Scientist: The target is UPF0122 protein E5Z56_06135, from Ruminococcus.

Target sequence: MEKNIENSLLLDFYGELLTDKVRYATEMYYNDDLSLSEIADDMGITRQGVRDLIKRAEGNLQTFEEKLGLHKRFVETQEGLSKLKKSLEETKCVLDKEDKSSVIAKVDEMTLVVNELLNQE

Starting binder: HMSFGEKERARRRRQRAQLKELLKLTKELRAQLAIWVGDDGPAGRRARRLAKKIIAAVDKLVEITKAN

Predicted complex (target, then binder):
């Protein structure tokens, strides 16, 4: 069974929505990097039982993301904030050089990004 | 004790409030820059202070977005 980085991120958003047993196995697998055999030994179940719990978690996490979109919204917000931070650093540099027309253009770019972030659901 | 939905709604409210404050600061910065282009000396200093406030506001938004 291959480890998917996206599933690790979805666990950060939706882990509390999983049942206790499913969450426990899945966190040991993704966060603690334990093998299926190590998890099985810890939980007192078979290796296949652990695999089944993790598969159930992965299906649940995907369903939660399809319905709620919290990971998608986080990624889009982070991308927008990264663009804002870059534009602000450039604005400060241009202000230090006192290039007035370039500074206005940079602020207009920032305003567009802020409006895009405000229009997200 | 807050439910999952209550936590997410509270986080959205904080993000939206910070984005509205950021929008207000960017509009203020643009107004000061328009004056500065017209050759008013103090407007440049105000524009620099507004830019610093905007940077701080973006840093707060990054922290709020990462909090969970």

Structures and binding outcomes here are all computed, not measured.

In the binder's first helix, L23 rests on target V114 and L118, and R30 touches target V107 and salt-bridges D108. Is L23→H/R30→V better, worse or the same?

Colleague: About the same, by prediction. Histidine keeps both partners, while valine loses the salt bridge, which seems dispensable here. The start remains the running best.

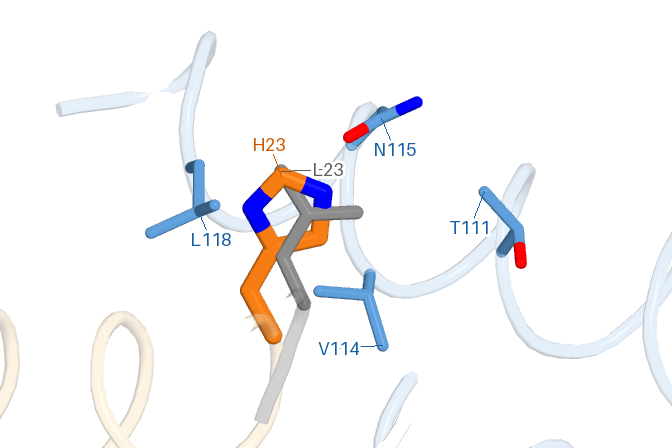
L23→H beside target V114 and L118, with the old side chain gray, the new orange and target residues blue. The close-ups each come from a single predicted structure, whose polar contacts are dashed; the text follows the consensus of the predictions, so the two can differ.

Scientist: Binder L33 sits against target V103, I104 and V107, while T65, in the second helix, grazes target F74 and L81. Does L33→R/T65→I gain or lose affinity?

Colleague: It likely loses affinity. No reliable binding arrangement emerges. Arginine's charge may suit that hydrophobic patch poorly, though the swaps aren't separated.

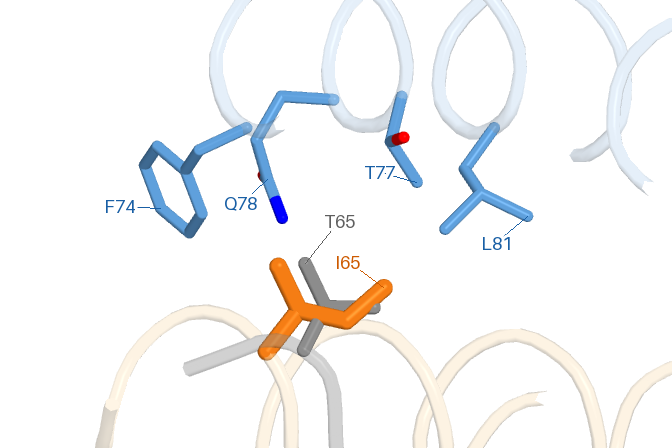
T65→I with target F74, T77, Q78 and L81.

Scientist: Binder R48 contacts target L95 and salt-bridges D96, and the terminal N68 has no regular partner. Does R48→H/N68→Y make binding less effective?

Colleague: No, it's predicted to be about equally effective. Histidine lets go of the target, while tyrosine meets target R73. Either R48's contacts matter little or the tyrosine compensates.

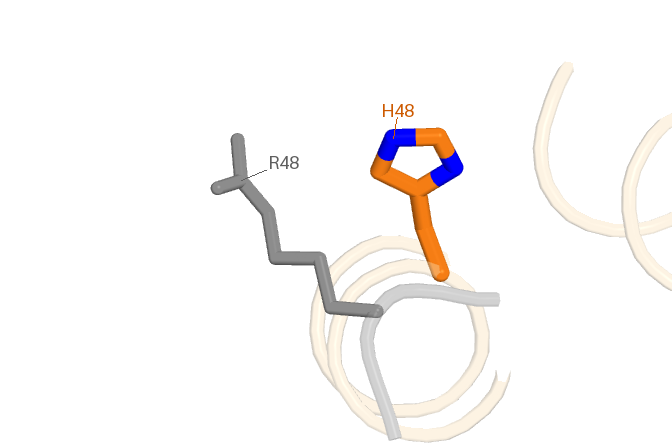
R48→H, with the old binder laid onto the new pose and no target residue close enough to draw.

Scientist: Binder T26 brushes target V107, M110 and T111, and A47 brushes target L95. Would T26→K/A47→V destabilise the complex?

Colleague: Yes, it's likely destabilised. Yet lysine lies against target V107 and hydrogen-bonds to T111, and valine meets L95. These closer contacts don't explain the loss.

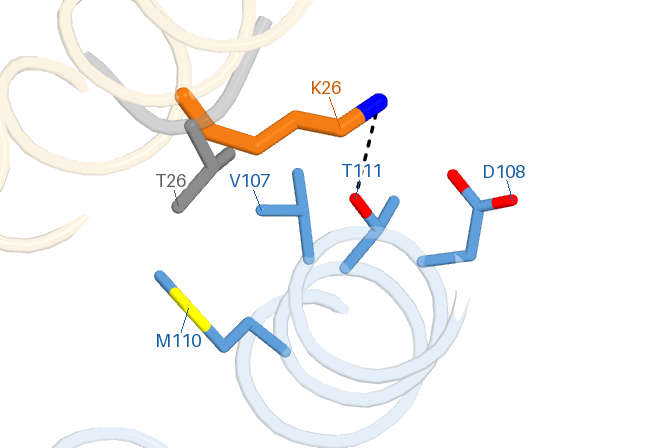
T26→K with target V107, D108, M110 and T111.

Scientist: Binder L29 leans on target V107, and I55 on target L88. Is L29→Q/I55→L a downgrade?

Colleague: Yes, a large predicted downgrade, with the binder's placement left uncertain. I suspect the polar glutamine on a hydrophobic surface more than the conservative leucine.

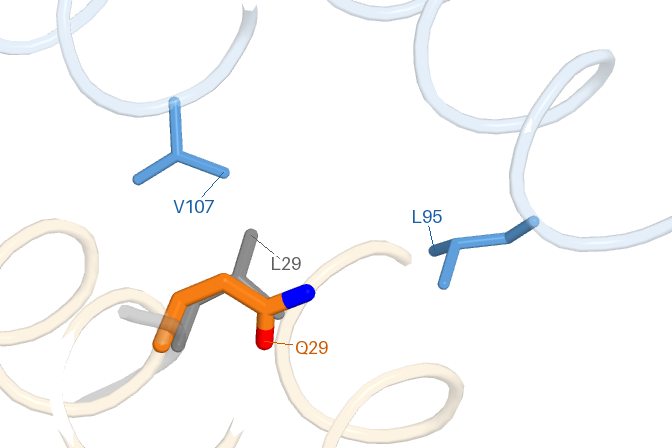
L29→Q with target L95 and V107.

Scientist: What outcome is expected from T26→K/L29→K, replacing two first-helix residues that face target V107?

Colleague: Binding is likely much impaired, and no dependable complex appears. Both variants that make binder position 29 polar fare very badly, suggesting it needs a hydrophobic residue, although lysine at 26 may contribute.

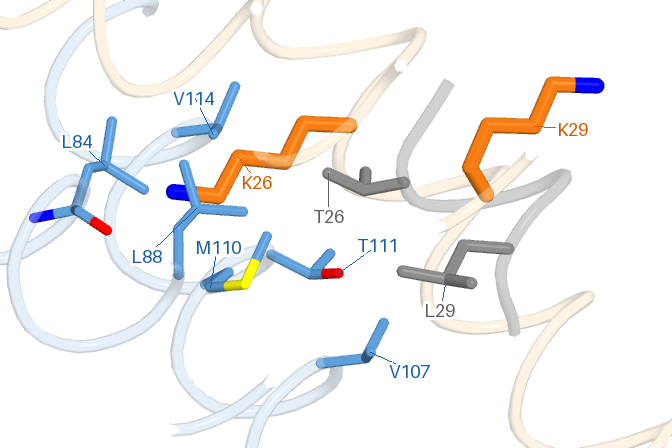
T26→K/L29→K laid onto the earlier design's pose, near target V107, M110 and T111.

Scientist: Binder A47 lies at the edge of target L95, and L61 covers target L81. How does A47→R/L61→E compare with the running best?

Colleague: It's predicted to be worse, without a clear docking position. A carboxylate against leucine is plausibly costly, but both variants that enlarge A47 lose ground, so that swap is also suspect.

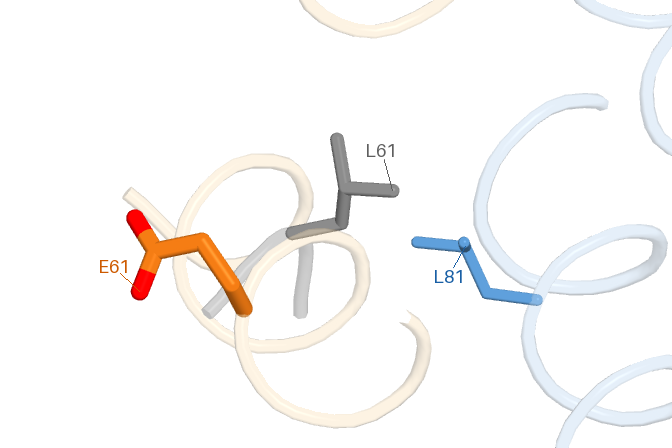
L61→E laid onto the earlier design's pose, beside target L81.

Scientist: Binder L22 and L23 both touch target V114, and L23 also reaches L118. Which way does affinity move with L22→D/L23→M?

Colleague: Sharply down, in the prediction, and the binder has no convincing placement. Position 23 has already tolerated histidine, so aspartate at 22 is the likelier cause. It puts charge against valine and favors helices poorly.

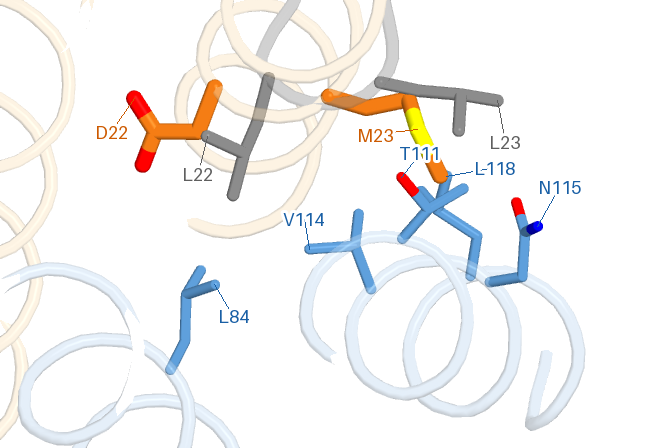
L22→D/L23→M with target L84, T111, V114, N115 and L118.

Scientist: Binder E8 rests on target L70, and A51, in the second helix, only skims target L95. Does E8→Q/A51→I make the binder less effective?

Colleague: No, it's predicted to be more effective, and both swaps enter the running best. Glutamine keeps target L70, while isoleucine reaches T91 and K92. It may fill space alanine leaves empty, though removing E8's charge could help too.

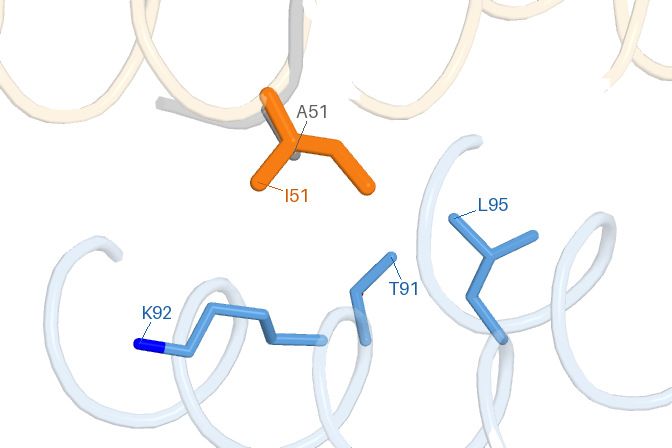
A51→I with target T91, K92 and L95.

Scientist: Near the binder's N-terminus, F4 nestles among target Y14, E16, L17 and L70, while Q15 has no lasting contact. Would F4→Y/Q15→E destabilise the complex?

Colleague: No, stability likely stays about the same. Tyrosine loses target Y14 but hydrogen-bonds to F13's backbone, and glutamate finds no partner. Either aromatic ring seems to serve, and the running best stands.

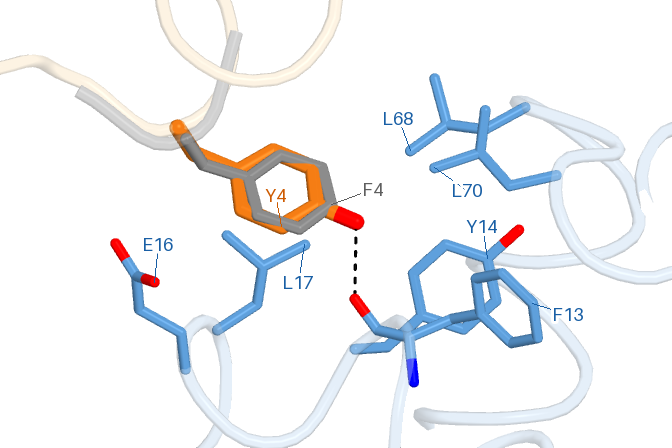
F4→Y with target F13, Y14, E16, L17, L68 and L70.

Scientist: Binder L33 touches target V103, I104 and V107, whereas K60 has no regular target partner. Should L33→I/K60→L count as a downgrade?

Colleague: No, it's a predicted upgrade and the new running best. Isoleucine keeps target V103 and I104, and L60 stays off the interface. Farther away, binder R12 gains hydrogen bonds to the backbone of target L117 and Q120. The local contacts don't explain the gain, and neither swap can take sole credit.

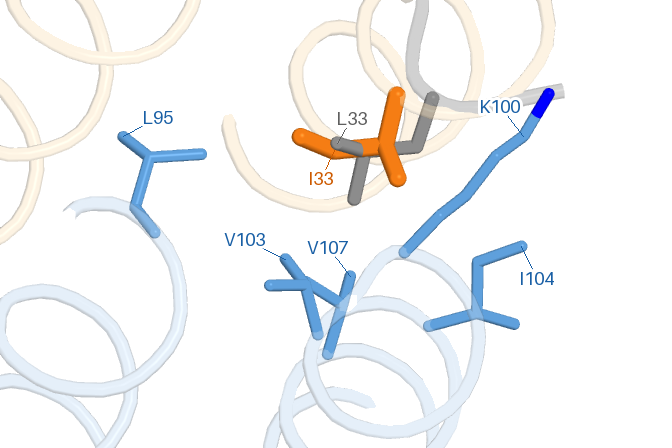
L33→I with target L95, K100, V103, I104 and V107.

Scientist: Binder L23 now touches target V114, and I55 target L88. What is expected of L23→E/I55→L?

Colleague: Binding is likely comparable, so neither is kept. Glutamate shifts to target L118, and leucine holds L88 and adds K85. Position 23 apparently accepts charge, and the tolerance of I55→L points further to L29→Q in that earlier pairing.

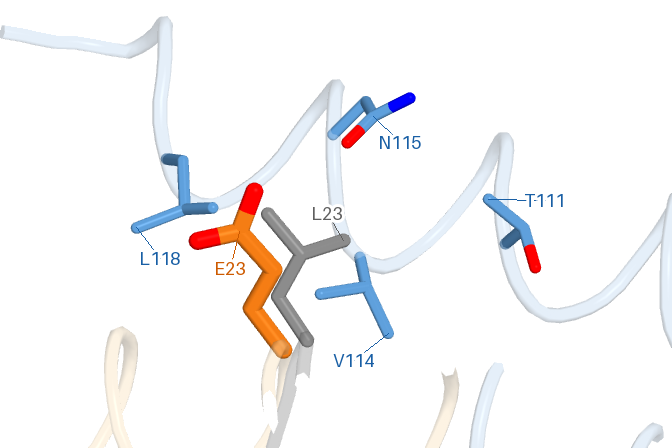
L23→E with target T111, V114, N115 and L118.

Scientist: Binder Q15 grazes target T77. W36, in the loop between the helices, contacts target L95, E98 and K100, with a backbone hydrogen bond to K100. Is Q15→M/W36→M better, worse or the same?

Colleague: Better, by prediction, and both swaps carry forward. M15 lies against target E121, while M36 keeps L95 and the backbone bond. Binder T26 gains a hydrogen bond to target T111, though R12 loses its bonds to the target backbone. The bulky ring seems unnecessary, but either methionine could supply the benefit.

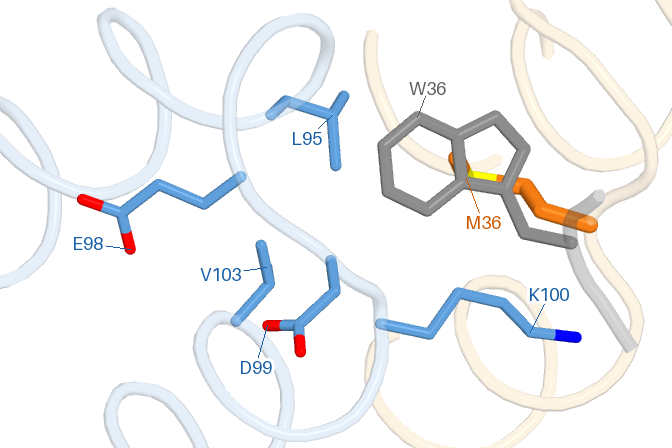
W36→M with target L95, E98, D99, K100 and V103.

Scientist: Binder R48 touches target L95 and pairs with D96, and V58 sits against target L84 and K85. Does R48→Y/V58→I gain or lose affinity?

Colleague: It likely loses a great deal. Tyrosine keeps target L95 without the salt bridge, and isoleucine keeps both partners. Binder M15 and T26 also lose their new contacts. Histidine gave up the same bridge harmlessly, so that alone is a poor explanation.

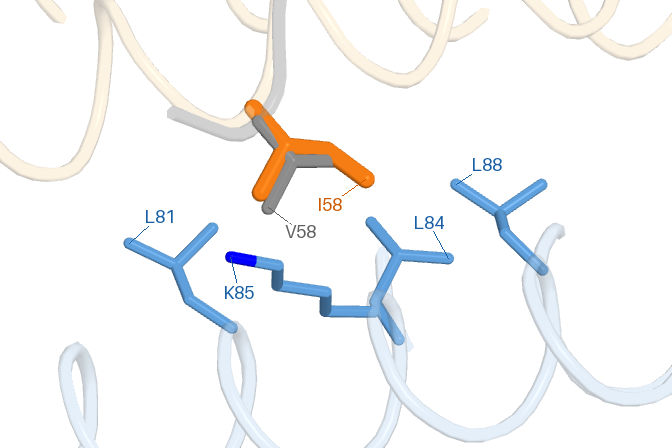
V58→I with target L81, L84, K85 and L88.

Scientist: Binder R12 lies along target E121, and N68 just reaches target D12. Does R12→S/N68→Q weaken the binder?

Colleague: No, predicted binding is about equal. Serine hydrogen-bonds to target E121, and glutamine only brushes D12 and F13. Position 12 seems not to need a long, positive side chain.

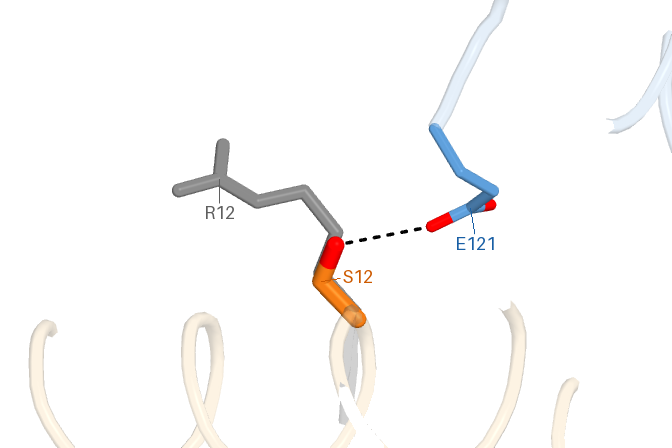
R12→S beside target E121.

Scientist: Binder V58 contacts target L84 and K85, and T65 now rests on target F74 and T77. Would V58→I/T65→S destabilise the complex?

Colleague: No, stability likely holds, and the running best is unchanged. Isoleucine adds target L81, while serine keeps F74 and hydrogen-bonds to Q78. Since isoleucine is tolerated here, the earlier large loss probably comes from R48→Y or from that combination.

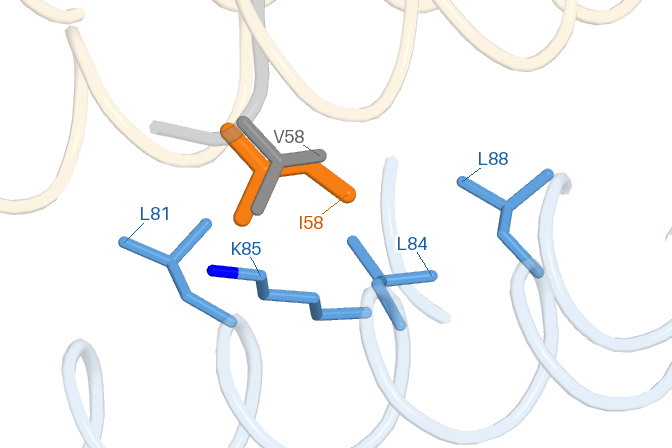
V58→I among target L81, L84, K85 and L88.

Scientist: Binder I51 leans on target K92, and V58 on target L84 and K85. Is I51→T/V58→A a downgrade?

Colleague: Yes, a steep predicted downgrade. Threonine still meets target K92, but alanine scarcely reaches L84, K85 or L88. Both swaps remove hydrophobic bulk from the second helix, which probably loosens its fit.

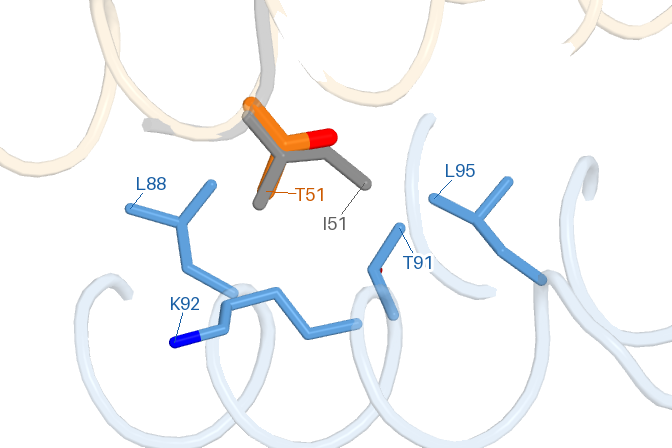
I51→T with target L88, T91, K92 and L95.

Scientist: Binder I33 touches target L95, V103 and I104, and L61 covers target L81. What is the expected outcome of I33→L/L61→P?

Colleague: Binding is likely severely impaired, with no trustworthy arrangement of the complex. Leucine at 33 supported a bound complex in earlier designs, so I suspect proline, which lacks the backbone NH needed to hold a helix together.

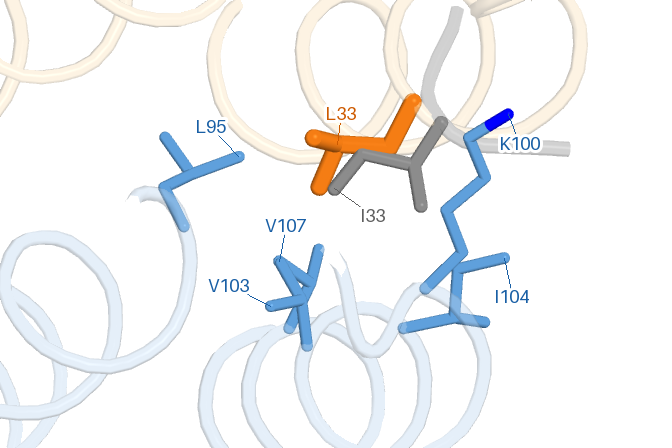
I33→L with target L95, K100, V103, I104 and V107.

Scientist: Which design is best overall, and what does this target want?

Colleague: The best carries E8→Q/Q15→M/L33→I/W36→M/A51→I/K60→L. It's predicted to bind far better than the start, with a confidently modelled interface.

Final binder: HMSFGEKQRARRRRMRAQLKELLKLTKELRAQIAIMVGDDGPAGRRARRLIKKIIAAVDLLVEITKAN

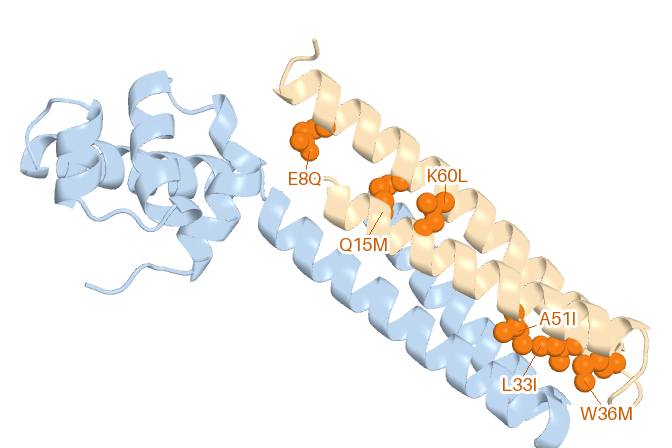
The final complex, with the target pale blue, the binder pale orange and changed side chains as orange spheres.

Colleague: The predictions favor two intact helices presenting hydrophobic side chains. On the first, binder L22, L29 and I33 cover target V114, V107 and the V103–I104 patch, while an aromatic at binder position 4 meets target L17 and L70. On the second, binder I51 meets target K92, isoleucine or leucine at 55 meets L88, valine or isoleucine at 58 meets L84, and L61 covers L81. Methionine suits binder positions 15 and 36, while 12, 23 and 68 seem permissive, and the salt bridges from R30 and R48 look negotiable.

Since every swap comes paired, individual blame is an inference. Still, the predictions argue against charged or polar residues at binder positions 22, 29, 33 and 61, lysine at 26, enlarging 47, tyrosine at 48, shrinking 51 and 58 together, and proline within a helix.